# A minibinder against a Cyclobacterium regulator of nucleoside diphosphate kinase

The starting design is a 65-residue, three-helix minibinder that rests its first helix against the regulator of nucleoside diphosphate kinase from Cyclobacterium. All structures are computed, and each outcome comes from comparing predicted interfaces, with nothing measured.

Target, possibly one domain of the protein: MIPLIKTSDADAIFSTINELTPEEKTKEVRQLVSEIQHAKKVTDASMPRKVIQLNSYFEAKFEKNEQLIAMTLVLPKAADLEANRLSLFSPLGVALIGYKEGDRVEWPLPVGRRIIQILKVKNPETVPAS

Starting design: NHRVDNALAVWMLIPDPELREKAAKLVIAFAEEMERMEREGKSEEALEKAHQEVMRKLKKLAKAQ

The two are predicted to dock like this:
């Protein structure tokens, strides 16, 4: 599975990463850079509707677990867990960006690999210029 | 183990690398504790008590940002 990243998101993400100190460039940030570099880049107009992107609301769960995770994916400066705004630089954000509703994403975690199921994705509707 | 996955779910939300490393150590220790307690035949009440304690610690770390 190759993740899809729209070009405006890639630009915003790399701009944010370029502001980080070396200490802030964690394994997860380096993984995110690798994921974006290998992702299929698409224009904003061509981005499929059910793909997790910046400002997506998503619902996910671990395979064989009933606990629902429901968040909106944002850049770090907009993050607020009490408002369910999840930083892209979190392990969950890095694991899921660019994948679509219905995908099953395997990711290495501190206690082994887990499969995360993406159950729902809602994105802001893009209105073409008229 | 659903309890370990619940703890992982909190860890997965933490963007700060220092807090995330502290949380990872808690999750790893908790996973080892759950395995030991299950081997020893501990009650569901004991397992749930340990689960709630680790969740309290993890949520405190997630809010420390």
């Amino acid at each position: 599975m190759i993740p899809l990243i729209k070009t405006s998101d890639a630009d915003a993400i790399f701009s944010t990463i370029n502001e980080l100190t070396p200490e802030e460039k964690t394994k997860e940030v380096r993984q995110l850079v690798s994921e974006i570099q290998h992702a299929k880049k698409v224009t904003d107009a061509s981005m499929p509707r059910k793909v997790i992107q910046l400002n997506s609301y998503f619902e996910a769960k671990f395979e064989k677990n009933e606990q629902l995770i429901a968040m909106t994916l944002v850049l770090p400066k907009a993050a607020d867990l009490e408002a369910n705004r999840l930083s892209l630089f979190s392990p969950l954000g890095v694991a899921l960006i660019g994948y679509k509703e219905g995908d099953r994403v395997e990711w290495p975690l501190p206690v082994g690999r887990r499969i995360i199921q993406i159950l729902k994705v809602k994105n802001p509707e893009t209105v073409p210029a008229s | 183990n659903h309890r370990v996955d619940n703890a992982l779910a909190v860890w997965m939300l933490i963007p700060d690398p220092e807090l995330r490393e502290k949380a990872a150590k808690l999750v790893i220790a908790f996973a080892e504790e759950m395995e030991r307690m299950e081997r020893e035949g501990k009650s569901e009440e004991a397992l749930e008590k340990a689960h709630q304690e680790v969740m309290r610690k993890l949520k405190k770390l997630a809010k420390a940002q």

On helix 1, the binder's Leu8, Trp11, Met12 and Leu13 cover a mostly nonpolar target surface that includes Phe62, Leu86, Pro91 and Leu109. Binder Asp5 forms a salt bridge with target Arg114. The following loop passes target Ser87, and helix 2 runs from target Thr26 and Glu28 to Pro110 and Val111.

Swaps are always in the binder. Each variant is made from, and compared with, the best design so far, called the parent.

## Helix 1 and its neighbours

Variant 1 swaps Val4 to Lys, Ile14 to Arg and Pro15 to Asp. Val4 grazes target Val111 and Arg114, Ile14 grazes target Ser90 and Pro91, and Pro15 rests on target Ser87. Upon these swaps, the complex is predicted to form far less readily. No reliable placement emerges. Three new charges at nonpolar positions may be costly, but their effects cannot be separated.

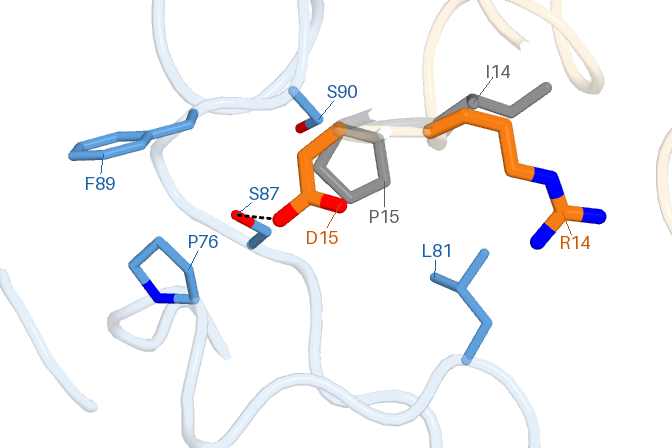
Pro15 to Asp and Ile14 to Arg, with old side chains gray, new ones orange, and target residues including Ser87, Phe89 and Ser90 blue. Each close-up shows one of several predicted models, with close polar atoms joined by dashes; the description keeps to bonds found in a majority of the models.

Variant 2 swaps Met12 to Ile, Leu13 to Tyr and Pro15 to Trp. Met12 nestles among target Phe62, Pro91, Leu92, Leu109 and Ile116, Leu13 meets target Met71, Leu81 and Leu86, and Pro15 meets target Ser87. Modelled binding moves sharply downward. The binder finds no definite position, perhaps because branched or bulky replacements do not fit this closely packed stretch.

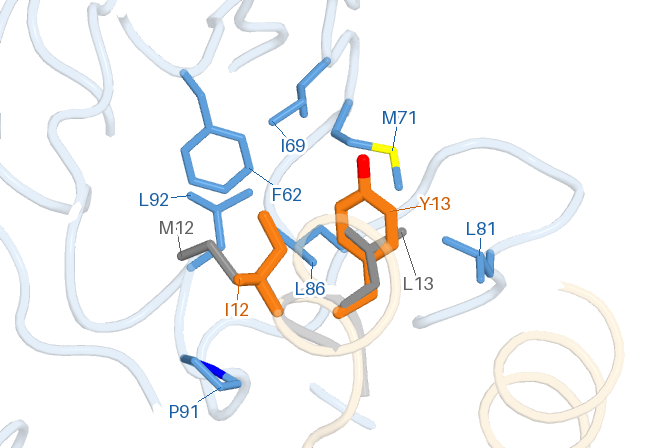
Met12 to Ile and Leu13 to Tyr, with target Phe62, Met71, Leu86 and Leu92.

Variant 3 swaps His2 to Ile and Trp11 to Tyr. The His2 backbone hydrogen-bonds to target Asn65, and Trp11 lies on target Pro91, Leu109 and Pro110. Carrying both swaps, the design is predicted to be a stronger binder and becomes the parent. Ile2 only brushes Asn65, while Tyr11 keeps both prolines. Aromatic rings stack well on proline, and the smaller one may fit more easily, though no added contact explains the gain.

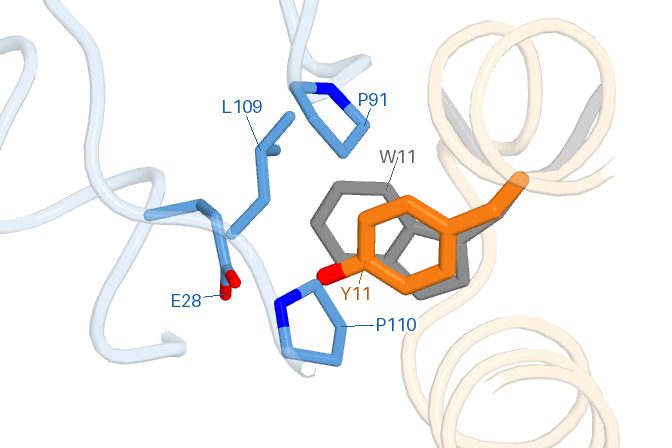
Trp11 to Tyr, beside target Pro91, Leu109 and Pro110.

Variant 4 swaps Tyr11 to Phe and Arg20 to Pro. Tyr11 sits on the two target prolines, while Arg20 hydrogen-bonds to target Thr26, pairs with Glu28 and touches Pro91. Under these swaps, predicted binding is much worse. Phe11 keeps the prolines and adds target Leu109, but Pro20 scarcely reaches Glu28, and binder Pro15 leaves target Ser87 and Phe89. Proline may distort helix 2 and the adjoining loop, although the missing hydroxyl could also matter.

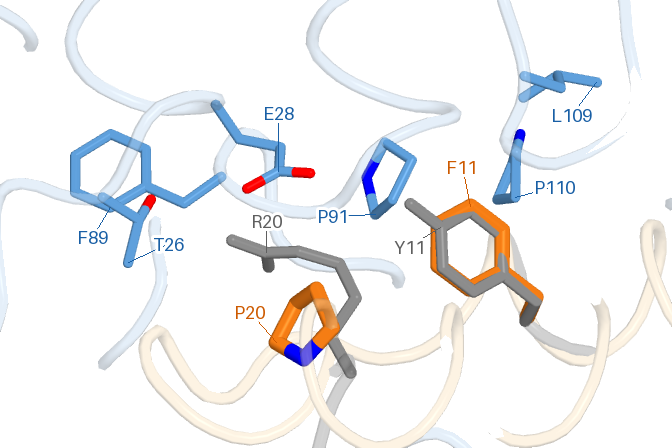
Tyr11 to Phe and Arg20 to Pro, with target Thr26, Glu28, Pro91 and Pro110.

Variant 5 swaps Ala9 to Tyr and Leu13 to Val. Ala9 lightly touches target Phe62 and Ile69, and Leu13 spans target Met71, Leu81 and Leu86. Predicted affinity: worsened. Tyr9 lies against target Phe62, Gln67 and Ile69, hydrogen-bonding to the backbones of the first two. However, Val13 falls short of Met71, and binder Met12 loses target Ile116. The lost nonpolar packing may outweigh the new bonds.

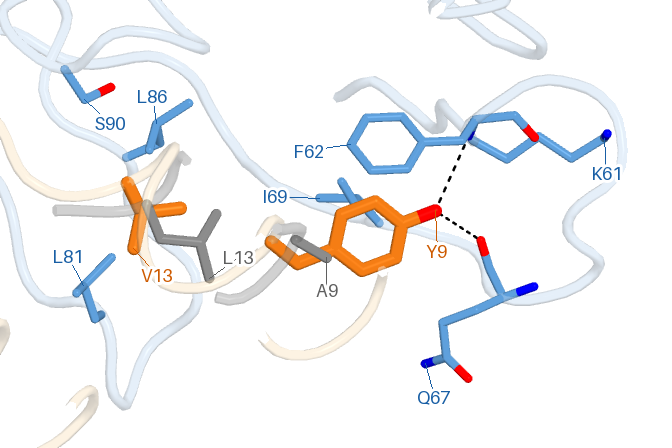
Leu13 to Val and Ala9 to Tyr, with target Phe62, Gln67, Ile69, Leu81 and Leu86.

## Around target Arg114 and Glu28

Variant 6 swaps Asp5 to Glu and Ala24 to Ile. Asp5 touches target Phe62 and Asn65 while pairing with Arg114, and Ala24 faces target Pro110. Were the binder to take these on, the expected result would be a large loss of binding. The model cannot settle on an arrangement. Since charge is unchanged, extra length at position 5 or bulk at 24 is a plausible cause.

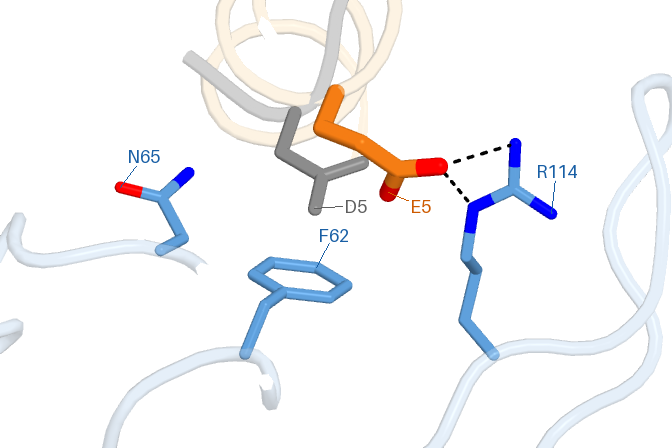
Asp5 to Glu, near target Phe62, Asn65 and Arg114.

Variant 7 swaps Asn1 to Ser and Arg20 to Glu. Asn1 has no lasting contact, whereas Arg20 engages target Thr26, Glu28 and Pro91. Upon these swaps, the modelled complex forms more readily, and both are carried forward. Ser1 stays free. Glu20 keeps Pro91 but gives up the hydrogen bond and salt bridge, and sits near the like charge of target Glu28. These contacts do not explain the improvement.

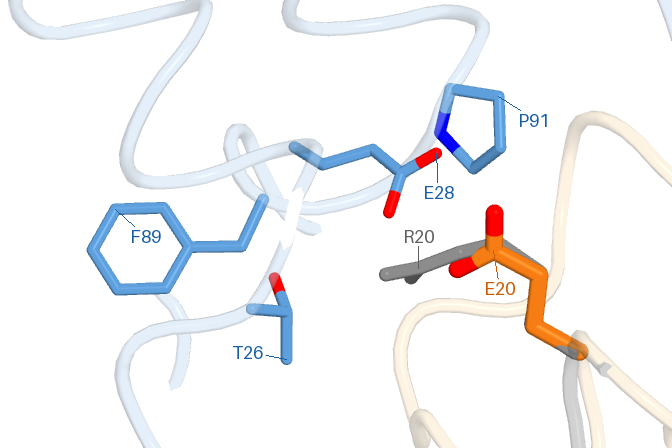
Arg20 to Glu, with target Thr26, Glu28, Phe89 and Pro91.

Variant 8 swaps Leu8 to Glu and Glu20 back to Arg. Leu8 lies among target Phe62, Leu109, Val111 and Arg114, and Glu20 touches target Pro91. Per the model, binding moves downward. Arg20 regains its salt bridge, and Glu8 pairs with Arg114 and hydrogen-bonds to the Val111 backbone, while binder Asp5 loses target Asn65. Stripping water from a carboxylate among nonpolar neighbours may cost more than the new bonds return.

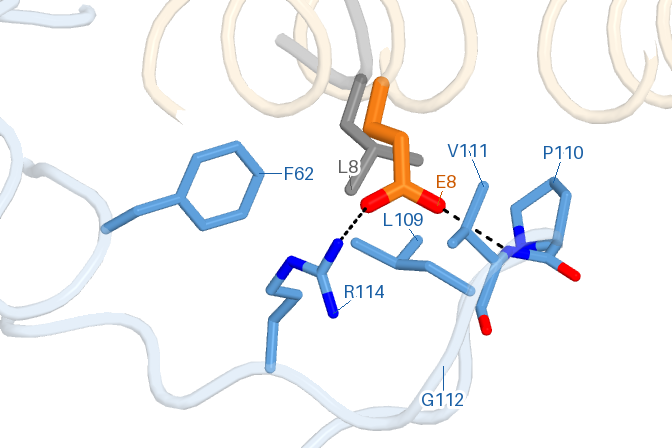
Leu8 to Glu, among target Phe62, Leu109, Val111 and Arg114.

## The nonpolar patch and its edges

Variant 9 swaps Tyr11 to Trp and, on helix 3, Ala62 to Trp. Tyr11 covers target Pro91 and Pro110, and Ala62 just reaches target Leu81. With both tryptophans, the design is predicted to be a weaker binder. Trp62 settles on Leu81, and Trp11 trades Pro110 for target Trp107 and Leu109. Binder Met12 shifts from Pro91 toward target Ile69 and Trp107, and binder Asn6 loses its hydrogen bond to target Asn65. The added bulk may displace helix 1.

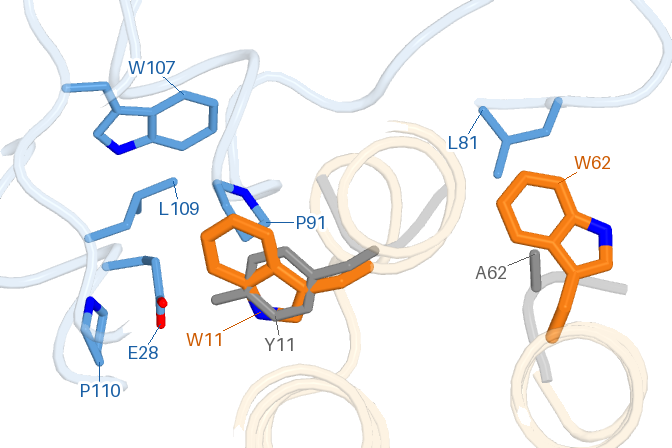
Tyr11 to Trp and Ala62 to Trp, with target Leu81, Pro91, Trp107 and Leu109.

Variant 10 swaps Leu8 to Glu and Pro17 to Ala. Leu8 occupies its site by target Phe62, Leu109 and Val111, and Pro17 rests on target Thr26. Under this pair, computed binding is far worse. Glu8 again bonds to target Arg114 and Val111, and Ala17 keeps Thr26. Two losses sharing Glu8 suggest that this site prefers a nonpolar residue, though neither isolates the swap.

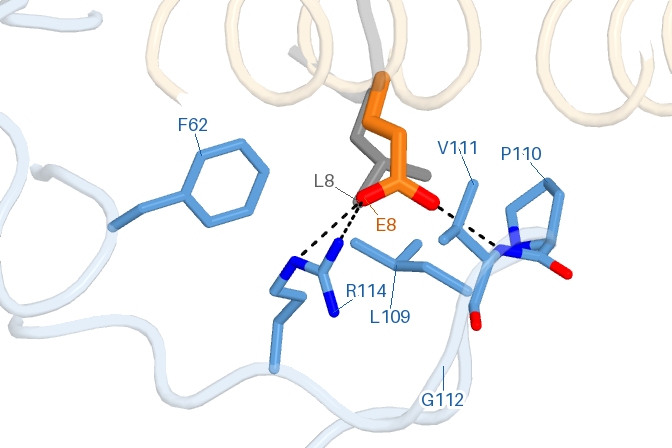
Leu8 to Glu, with target Phe62, Leu109, Pro110, Val111 and Arg114.

Variant 11 swaps Arg3 to Asn, Pro15 to Ala and Ala24 to Gly. Arg3 makes no stable contact, Pro15 touches target Ser87, Phe89 and Ser90, and Ala24 touches target Pro110. Predicted affinity: improved, so this becomes the parent. Asn3 remains unengaged, Ala15 keeps Phe89 and Ser90, and Gly24 only skims Pro110. Smaller side chains may let the loop and helix 2 settle more comfortably, but no single swap can take the credit.

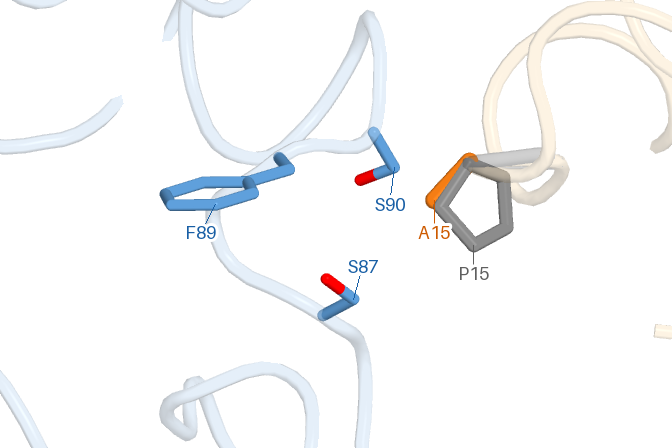
Pro15 to Ala, beside target Ser87, Phe89 and Ser90.

Variant 12 swaps Leu8 to Val and Ala15 to Phe. Leu8 reaches target Phe62, Leu109, Val111 and Arg114, and Ala15 meets target Phe89 and Ser90. Adopting these would bring a predicted loss of binding. Phe15 adds target Pro76, Ala79 and Ser87, but Val8 loses Val111 and Arg114. A broader loop contact apparently does not make up for a shorter side chain at position 8.

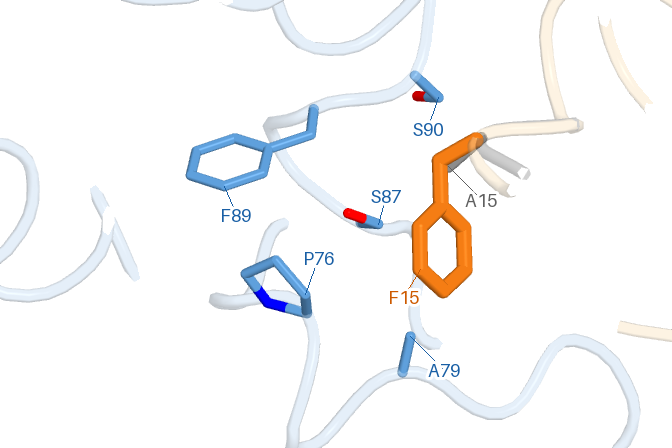
Ala15 to Phe, with target Pro76, Ala79, Ser87, Phe89 and Ser90.

Variant 13 swaps Tyr11 to Met and Ala62 to Trp. In this parent Tyr11 contacts target Pro91, Leu109 and Pro110, while Ala62 grazes target Leu81. Upon these swaps, the complex is expected to form much less readily. No dependable binding geometry appears. Losing the ring at 11 could be responsible, as could Trp62, which is also present in the weaker variant 9.

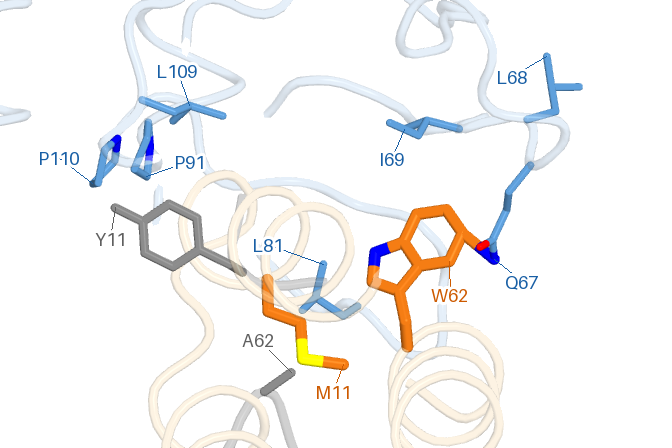
Tyr11 to Met and Ala62 to Trp, with target Leu81, Pro91, Leu109 and Pro110.

## The binder loop and the helices beside it

Variant 14 swaps Ala15 to Arg and Ile28 to Asn. Ala15 sits by target Phe89 and Ser90, and Ile28 leans on target Pro110. Modelled binding moves steeply downward. Both positions keep their partners, and Arg15 adds target Ser87, so the contacts alone give no explanation. A polar amide may be a poor cover for proline, or the loop may tolerate a long charged residue badly.

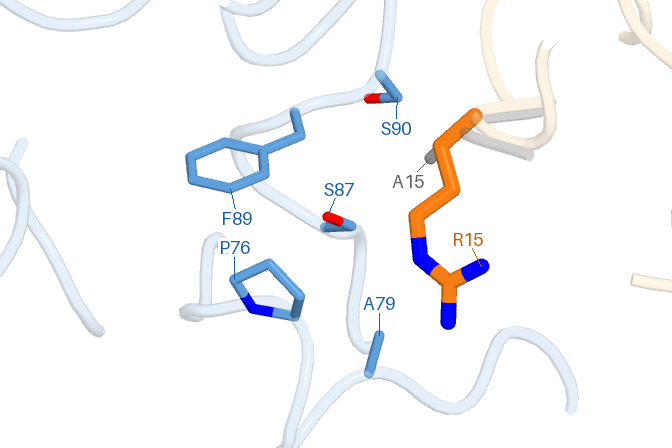
Ala15 to Arg, near target Ser87, Phe89 and Ser90.

Variant 15 swaps Asp5 to Lys and Pro17 to Thr. Asp5 holds the salt bridge to target Arg114, and Pro17 touches target Thr26. Carrying these, the design is predicted to be a far weaker binder. Its position on the target is unresolved. Repulsion between Lys5 and Arg114 is a likely contributor, though Thr17 cannot be excluded.

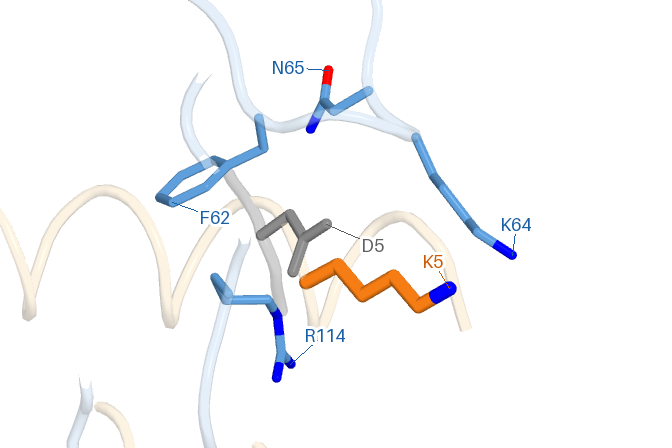
Asp5 to Lys, laid onto the parent's pose, with target Phe62, Lys64, Asn65 and Arg114.

Variant 16 swaps Tyr11 to Thr, Met12 to Val and Ile28 to Leu. Tyr11 and Ile28 share target Pro110, and Met12 fills the pocket lined by target Phe62, Leu109 and Ile116. Under these swaps, predicted binding is much worse. Val12 keeps the backbone hydrogen bond to target Leu92 and gains Trp107, but loses those three pocket residues. Thr11 and Leu28 make only glancing contact. The centre of the interface is probably underfilled.

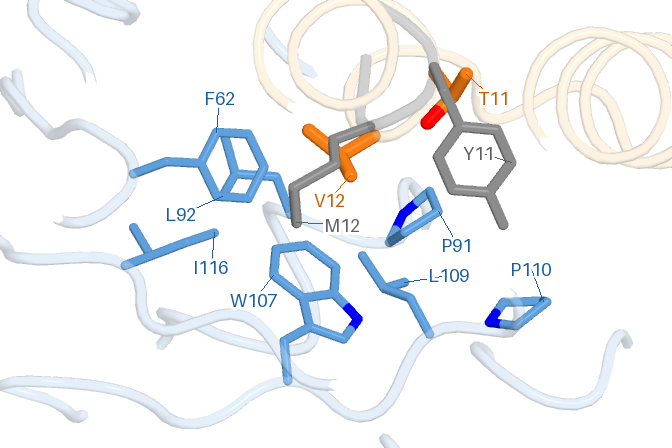
Met12 to Val and Tyr11 to Thr, with target Phe62, Pro91, Leu92, Trp107, Leu109 and Ile116.

Variant 17 swaps Ala15 to Ser and Pro17 to Ala. Ala15 contacts target Phe89 and Ser90, and Pro17 contacts target Thr26. Predicted affinity: roughly maintained, and the parent stays. Ser15 keeps only Ser90, and Ala17 hardly reaches Thr26. These peripheral contacts seem to contribute little, which also points toward Glu8 as the main problem in variant 10.

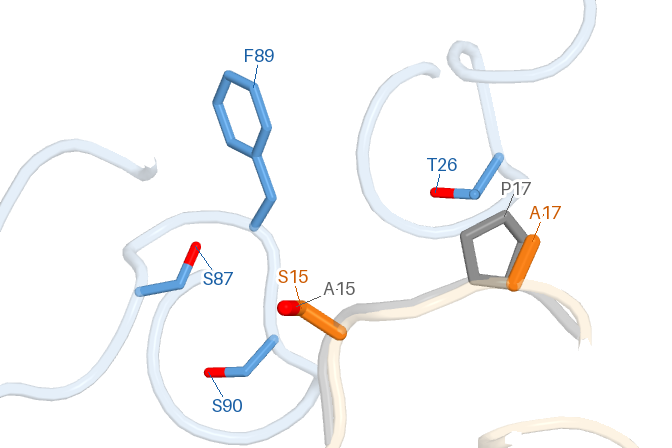
Ala15 to Ser and Pro17 to Ala, with target Thr26, Ser87, Phe89 and Ser90.

Variant 18 swaps Met12 to Asp and Ile14 to Ala. Met12 occupies its nonpolar pocket and bonds to the backbone of target Leu92, while Ile14 brushes target Ser90 and Pro91. Taking these on would cause a large predicted loss of binding. No trustworthy complex results, plausibly because a short, charged side chain suits that pocket so poorly. Trimming Ile14 may contribute.

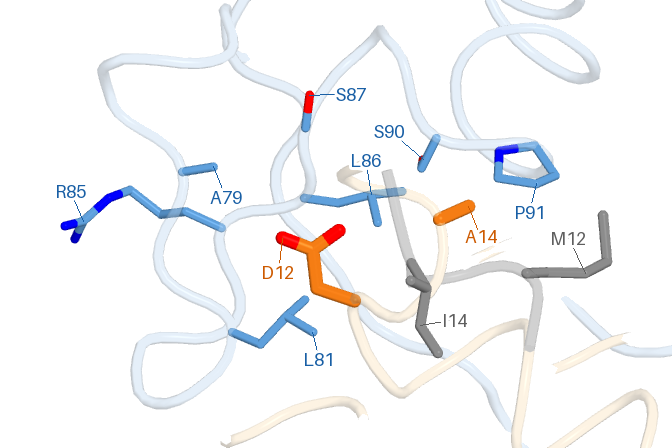
Met12 to Asp and Ile14 to Ala, laid onto the parent's pose, with target Leu81, Leu86, Ser90 and Pro91.

## The interface as a whole

The best design is variant 11, predicted to bind far better than the start. It carries Asn1 to Ser, His2 to Ile, Arg3 to Asn, Trp11 to Tyr, Pro15 to Ala, Arg20 to Glu and Ala24 to Gly.

Final design: SINVDNALAVYMLIADPELEEKAGKLVIAFAEEMERMEREGKSEEALEKAHQEVMRKLKKLAKAQ

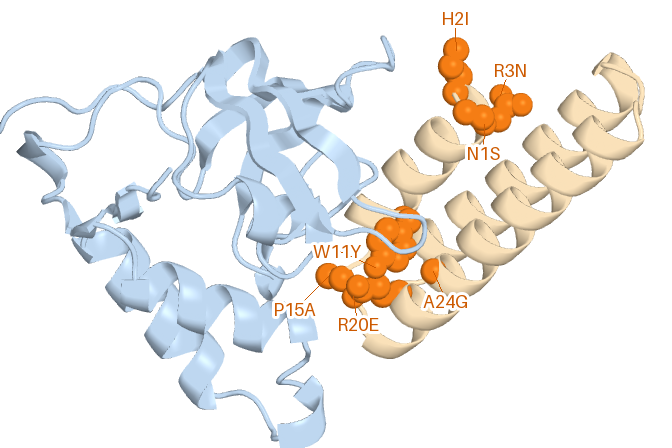
The final complex, with the target pale blue, the binder pale orange and side chains that differ from the start as orange spheres.

The predictions favor a binder whose first helix carries the interface with well-fitted nonpolar side chains. Leu8 reaches target Phe62, Leu109 and Val111, Met12 extends to target Ile116 while bonding to the Leu92 backbone, and Leu13 covers target Met71, Leu81 and Leu86. Tyrosine is the favored ring at position 11, across target Pro91 and Pro110. At the rim, the best design keeps short, acidic Asp5 against target Arg114 and polar Asn6 against target Asn65.

Beyond helix 1, the predictions favor small residues at binder positions 15 and 24, with nonpolar Val27 and Ile28 over target Val111 and Pro110. Position 17 can accept alanine, and position 20 needs no salt bridge to target Glu28.

Because every variant combines swaps, these preferences remain inferences. The predictions disfavor charge at binder positions 8 and 12, shorter side chains at 8, 12 and 13, loss of the ring at 11, lysine or glutamate at 5, proline at 20, and bulk at 15, 24 or 62. They also favor preserving the central nonpolar packing over trading it for extra hydrogen bonds or salt bridges.